The binder covers a surface of the ribonuclease P/MRP 14 subunit from Sparidae where a helix lies beside beta strands, presenting both nonpolar side chains and exposed backbone.

Target sequence: MSPADKKDKPADYQRVVLKNASPYHYMKVCLVLEDESTRLSAVDLKQFIISGLKSLYGEVGAALTFDLLKYDEDTLTAFLRVNSRGLVKLWSSLTLLGSYQNQACAFRVLQVSPFLLALTGNSRELQLD

The starting minibinder has 63 residues: GKIVEALEENLEMLLRFFQEVINSPEFNEMSPDERREVIMAFLQLLRALEERIEFAKAIEESQ

This is the structural model for those sequences.
């Protein structure tokens, strides 16, 4: 790596990132439980998903970074962000999570998109800071 | 019941998403090895979902 290359790399990285327009994917999911009175905090939900990643992919999978961007505890509806390279791993883990605290469950996948706004159909519902 | 219904709706969503991926400019610009990896990942996810649906249906029928 030459000295000139070092000064040009920040601009090249920025240009490459812009041309790779989908570095993240977003999932809107809802946790469906047999007992509709069951509630999970945001921490509970994230730990549940991490447990699925760990179960399927081991400690490497548990290190897969995803973000819980928004969560409604009343509807158990969550907005998740994941590196595009990890989308299938996250989706597989959600698919195979079938029991929460000994009750049957499933994640319903409501939307998957590289664009956050497409997940809501109503941009004012999803307020991120 | 509602578990099976949720999983069957997920199957429809997965198939639509995969069709969008393989028709995307990003997919068409991938190397052959990268395209193969994407397809294999999708097929593994599809298999996992189909197995999950079969298991959920079997549980409902046993009750």
């Amino acid at each position: 790596m030459s000295p000139a290359d070092k000064k040009d790399k920040p601009a090249d990285y920025q240009r490459v990132v812009l041309k790779n327009a989908s570095p993240y994917h977003y999932m809107k999911v809802c946790l469906v439980l047999e007992d509709e009175s069951t509630r999970l905090s945001a921490v509970d939900l994230k730990q549940f998903i991490i447990s699925g990643l760990k179960s399927l992919y081991g400690e490497v999978g548990a290190a897969l970074t995803f973000d819980l961007l928004k969560y409604d505890e009343d509807t158990l509806t969550a907005f998740l962000r994941v590196n595009s390279r990890g989308l299938v791993k996250l989706w597989s883990s959600l698919t195979l999570l079938g029991s929460y605290q000994n009750q049957a469950c499933a994640f319903r996948v409501l939307q998957v998109s590289p664009f956050l706004l497409a997940l809501t159909g109503n941009s004012r519902e999803l307020q991120l800071d | 019941g509602k578990i099976v219904e949720a999983l069957e709706e997920n199957l429809e969503m997965l198939l639509r998403f995969f069709q969008e991926v393989i028709n995307s400019p990003e997919f068409n610009e991938m190397s052959p090895d990268e395209r193969r990896e994407v397809i294999m990942a999708f097929l593994q996810l599809l298999r996992a979902l189909e197995e999950r649906i079969e298991f959920a249906k079997a549980i409902e029928e046993s009750q």

Binder helix 1 runs along the target's strands and reaches target W91, while binder helix 3 rests against the target helix carrying V88, W91 and T95. All structures and outcomes here come from computation, not experiment. Each step makes substitutions in the parent, the best binder so far.

## Step 1: positions 10 and 49

N10W+L49T replaces an asparagine that hydrogen-bonds to the backbone of target F107 and V109, and a leucine resting on target T95. Here the pair sharply lowers predicted binding. W10 spreads across target W91, L94 and the strand and bonds to target T95, but loses the backbone bonds, while T49 only grazes T95. Added bulk probably cannot repay these losses.

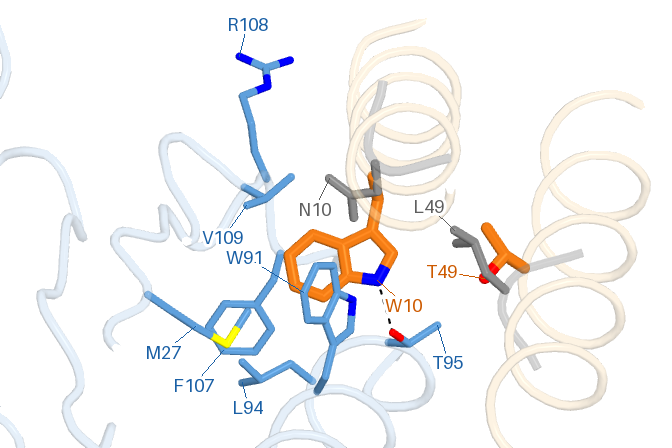
N10W+L49T near target W91, T95, F107 and V109, with old side chains gray, new ones orange and target residues blue. Throughout, dashed lines are the polar contacts of just the one model drawn; some don't hold up in repeat predictions, and the text doesn't count them.

## Step 2: positions 17 and 52

In F17D+R52I, the phenylalanine lies against target H25, L87, W91 and V112, and the arginine bonds to the backbone of target T95, L97 and C105. Given these substitutions, the variant is expected to fall far short of the parent. No reliable placement emerges. Aspartate is plausibly costly in a nonpolar patch, and isoleucine's side chain cannot donate hydrogen bonds.

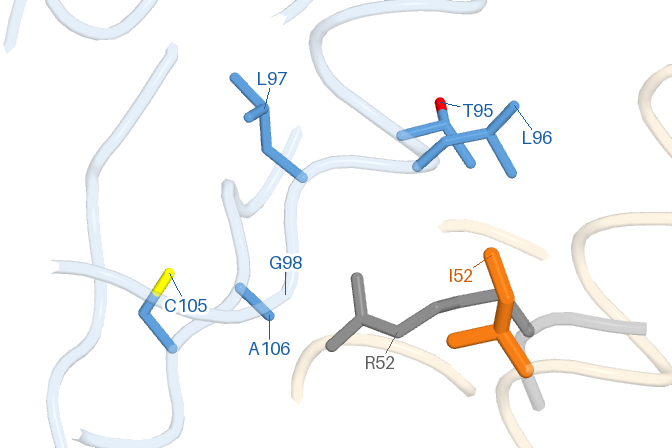
R52I beside target T95, L97 and C105.

## Step 3: positions 2 and 17

K2R+F17A shrinks the same phenylalanine and replaces a lysine that touches target V32, bonds to the backbone of target L33 and E34, and pairs with target E36. The predicted result is a neutral change. R2 keeps the salt bridge and the L33 bond, while A17 reaches only target W91. Either the ring is dispensable, or arginine and small new contacts elsewhere offset its loss.

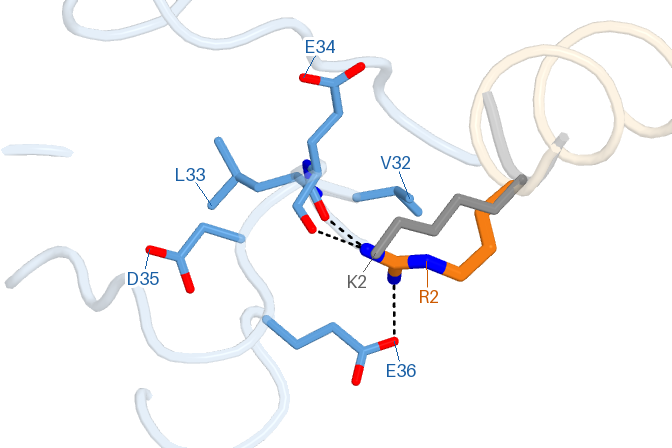
K2R beside target V32, L33, E34 and E36.

## Step 4: positions 6, 10, 14 and 52

A6M+N10W+L14Y+R52L changes the binder's contacts with target R108 (from A6) and W91 (from L14), along with the backbone-bonding N10 and R52. Here modelled binding drops steeply. The complex has no dependable arrangement, perhaps because helix 1 gains bulk just as both polar anchors disappear.

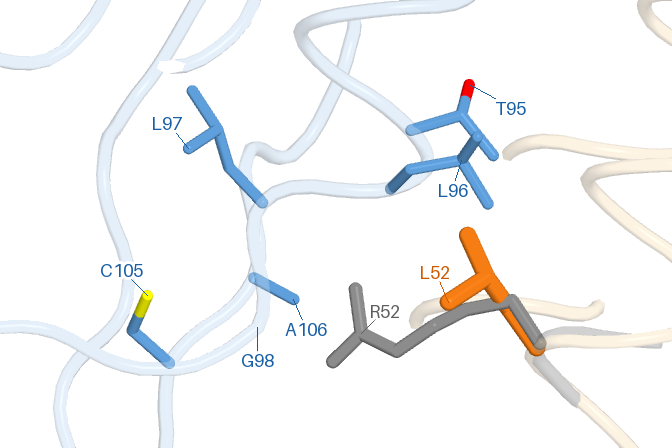
R52L near target T95, L97 and C105, with the variant laid onto the earlier design's pose.

## Step 5: positions 6, 17, 26 and 45

A6S+F17L+E26V+L45F revisits binder A6 and F17, and alters E26, which has no steady contact, and L45, which sits on target V88, W91 and S92. This variant is expected to bind far less well than the parent. The binder shifts: S6 still meets target R108, L17 retains only W91, and F45 trades V88 for T95. The larger ring at 45 may displace helix 3.

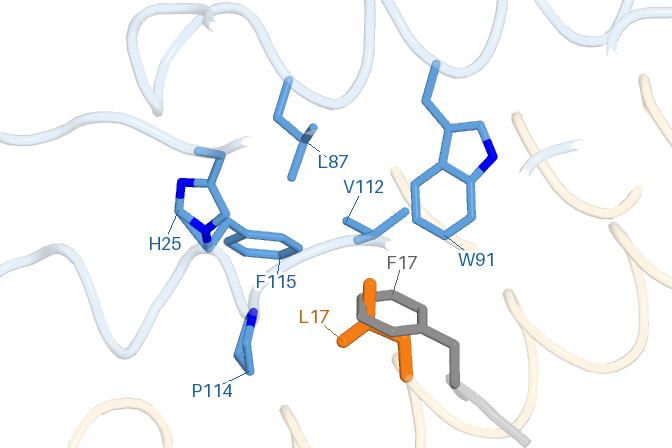
F17L near target H25, L87, W91 and V112.

## Step 6: a return to 17 and 52

F17H+R52D again replaces the ring beside target W91 and the arginine bonded to target backbone. In sum, the prediction is a large setback. H17 preserves most of the ring's contacts, but D52 scarcely reaches target T95. Short, negative aspartate cannot donate bonds to backbone carbonyls, making it the likelier cause, though histidine's polarity could contribute.

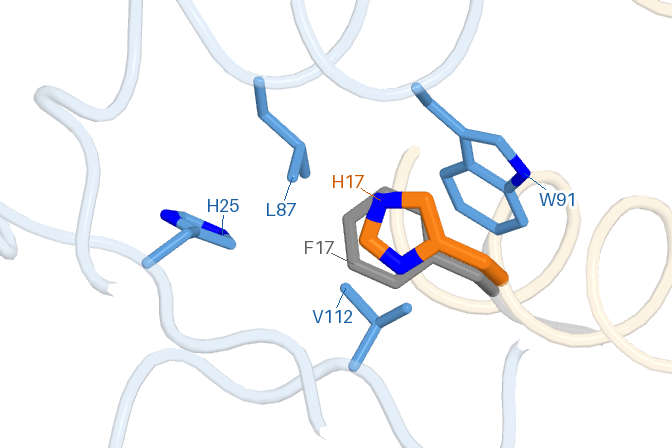
F17H among target H25, L87, W91 and V112.

## Step 7: positions 9 and 14

E9S+L14A shortens a glutamate that forms a salt bridge with target R108 and a leucine touching target W91. Here predicted binding rises, and the variant becomes the parent. S9 hydrogen-bonds to R108, A14 still touches W91, and binder F42 now meets target V88. Smaller side chains may let the helices settle more comfortably, but neither substitution can be credited alone.

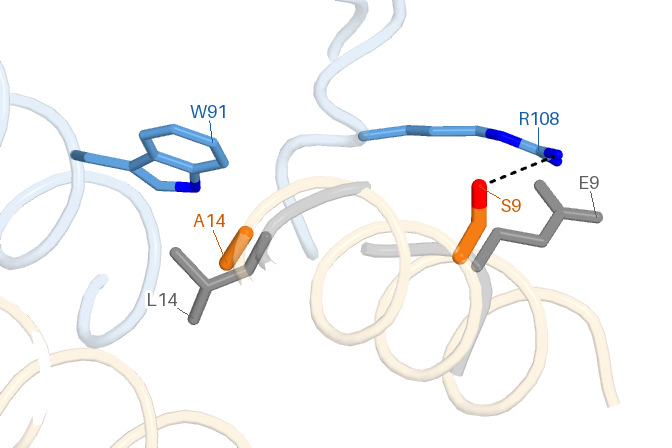
E9S+L14A beside target R108 and W91.

## Step 8: positions 2 and 45

K2N+L45F replaces the lysine paired with target E36 and the leucine on target V88, W91 and S92. Given this pair, the variant is expected to trail the parent by a wide margin. N2 keeps only a hydrogen bond to E36. F45 again trades V88 for T95, and binder A41 loses V88 too. Lost charge and crowding under helix 3 could both matter.

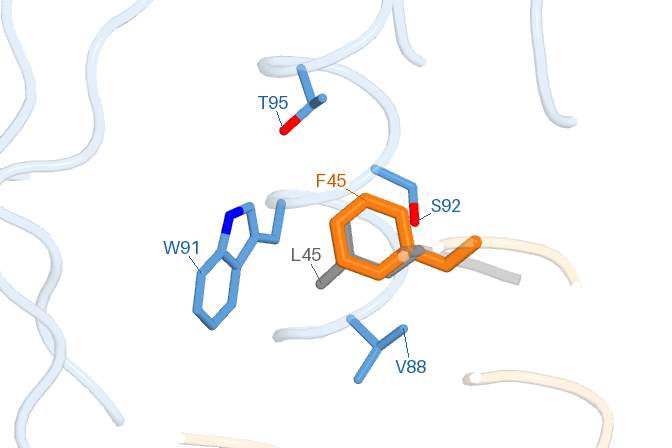
L45F near target V88, W91, S92 and T95.

## Step 9: positions 14, 26, 45 and 48

A14V+E26Q+L45K+A48E alters binder A14 on target W91, E26 grazing target N20 and A21, L45 on the target helix, and A48 on target L96. The computed verdict is a severe setback. No convincing bound arrangement is found. Placing charges at 45 and 48, against largely nonpolar surface, probably costs them favorable contact with water.

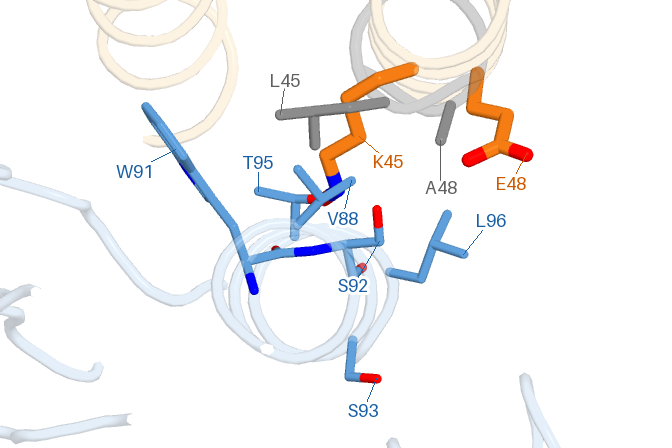
L45K+A48E near target V88, W91, S92 and L96.

## Step 10: positions 2, 9, 45 and 48

K2H+S9G+L45M+A48N changes the binder's partners for target E36, R108, W91 and L96, respectively. Here modelled binding falls. H2 makes a hydrogen bond in place of the salt bridge, G9 loses R108, M45 trades target V88 for T95, and N48 still touches L96. Binder N10 also loses its bond to target V109. Several losses probably add up, and glycine may loosen the helix.

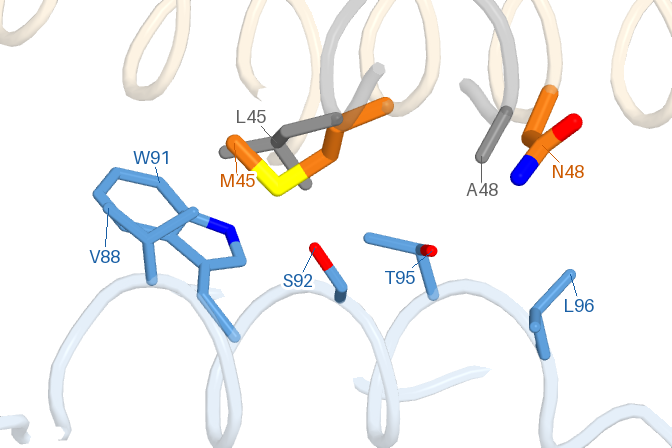
L45M+A48N near target V88, W91, T95 and L96.

## Step 11: positions 2, 10, 29 and 42

K2R+N10T+E29R+F42Y replaces the lysine at target E36, the asparagine bonded to target F107 and V109, a glutamate brushing target K19, and a phenylalanine on target V88. The variant is expected to surpass the parent, and takes its place. R2 retains the salt bridge, Y42 stays on V88, and R29 has no lasting contact. T10 keeps the backbone bonds and adds contact with target W91. Threonine's mix of hydroxyl and methyl may suit this spot, but its share is unknown, and helix 3 loses some contacts.

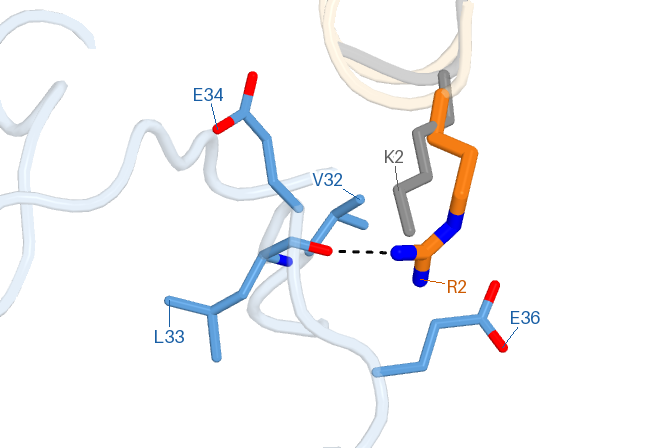
K2R beside target V32, L33, E34 and E36.

## Step 12: positions 13 and 42

M13Y+Y42F replaces a methionine on target W91 and Q111 and reverts the tyrosine on target V88. Overall, the predicted change is neutral, so the parent stays. Y13 keeps those contacts and adds a backbone bond to target V112, while F42 still touches V88. The extra bond brings no net gain, which the contacts do not explain.

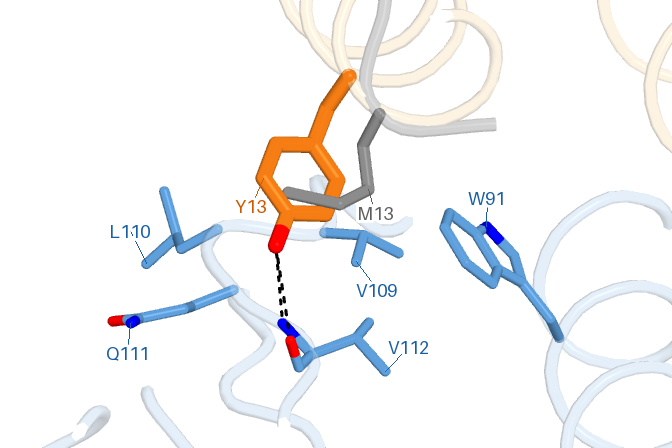
M13Y near target W91, Q111 and V112.

## Step 13: positions 13, 14, 17 and 45

M13I+A14D+F17M+L45I changes binder residues that all touch target W91. Here predicted binding falls sharply. I13 moves to target V109 and L110, M17 keeps only V112, and I45 only S92. D14 hydrogen-bonds to W91, but brings a charge beside it. Stripping so much nonpolar cover from the tryptophan is the likely cost.

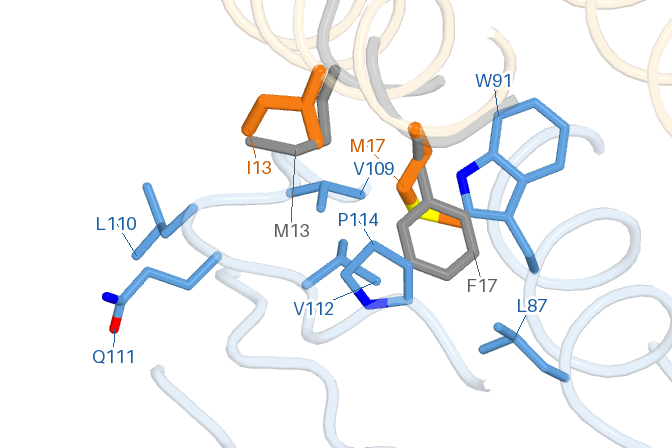
M13I+F17M near target W91, V109, L110 and V112.

## Step 14: positions 2, 41, 45 and 52

R2N+A41V+L45I+R52Y replaces the arginines that engage target E36 and the backbone of target T95 and C105, plus the alanine on target V88 and the leucine on W91 and S92. Given this set, the variant is expected to fall well below the parent. Its position on the target is uncertain. Losing both arginines while adding beta-branched residues to helix 3 may undo the fit.

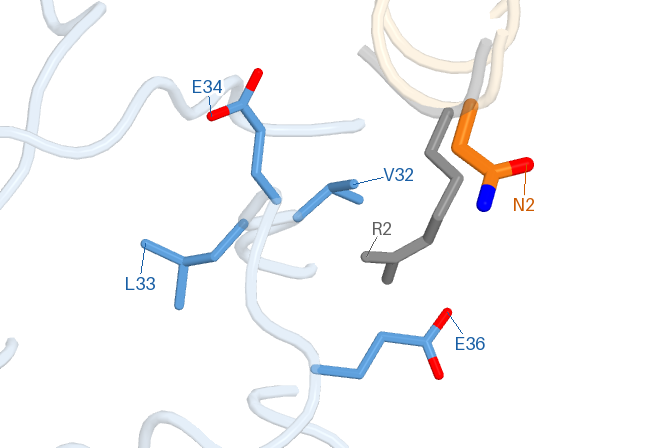
R2N near target V32, L33 and E36, with the variant laid onto the earlier design's pose.

## Step 15: positions 9 and 10

S9A+T10N replaces the serine bonded to target R108 and the threonine bonded to target F107 and V109. The computed balance is neutral, leaving the parent in place. A9 rests against R108, and N10 keeps the F107 bond while exchanging the V109 bond for one to target W91. Either small polar residue seems workable at 10, and a bond to R108 appears optional.

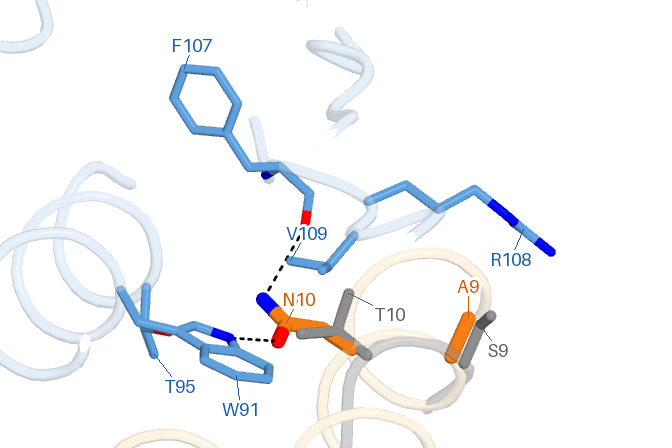
S9A+T10N near target W91, F107, R108 and V109.

## Step 16: positions 42 and 52

Y42K+R52K replaces the tyrosine on target V88 and the arginine bonded to target T95 and C105. Here modelled binding declines. K42 has no steady contact, and K52 bonds to the backbone of target L96 instead. Lysine keeps the charge but probably cannot span the same backbone groups as arginine, and losing the ring at 42 may also count.

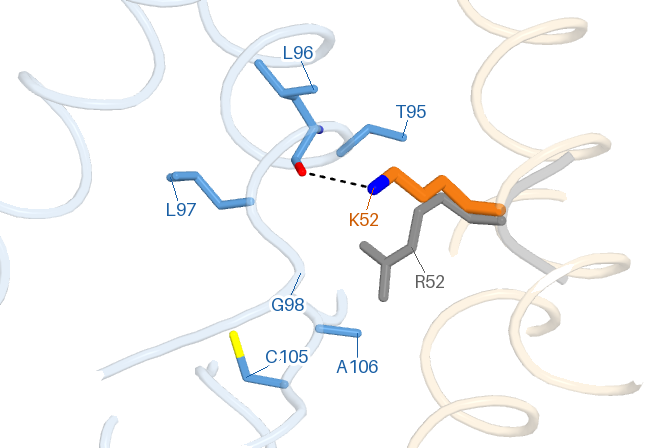
R52K near target T95, L96 and C105.

## What the target wants

The best design comes from step 11, carries K2R+E9S+N10T+L14A+E29R+F42Y, and is predicted to bind far better than the start, with a confidently modelled interface.

Final sequence: GRIVEALESTLEMALRFFQEVINSPEFNRMSPDERREVIMAYLQLLRALEERIEFAKAIEESQ

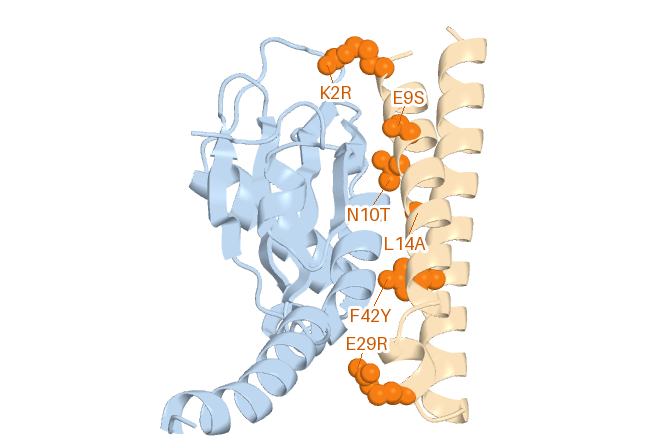
The final complex, with the target pale blue, the binder pale orange and side chains that differ from the start as orange spheres.

The predictions favor polar anchors around a nonpolar center. For the binder, that means arginine or lysine at 2 facing target E36, threonine or asparagine at 10 bonding to the target strand, and arginine at 52 reaching target backbone. Around target W91 and V88, they favor leucine at binder position 45, methionine or tyrosine at 13, and an aromatic ring at 42. Phenylalanine at 17 covers its patch most fully, although alanine is tolerated alongside K2R. Small residues suit binder positions 9 and 14.

The predictions disfavor tryptophan at 10, loss of the positive charge at 2, charges in the nonpolar center, and every replacement tried for L45 or R52. Because substitutions always come in groups, these preferences remain inferences.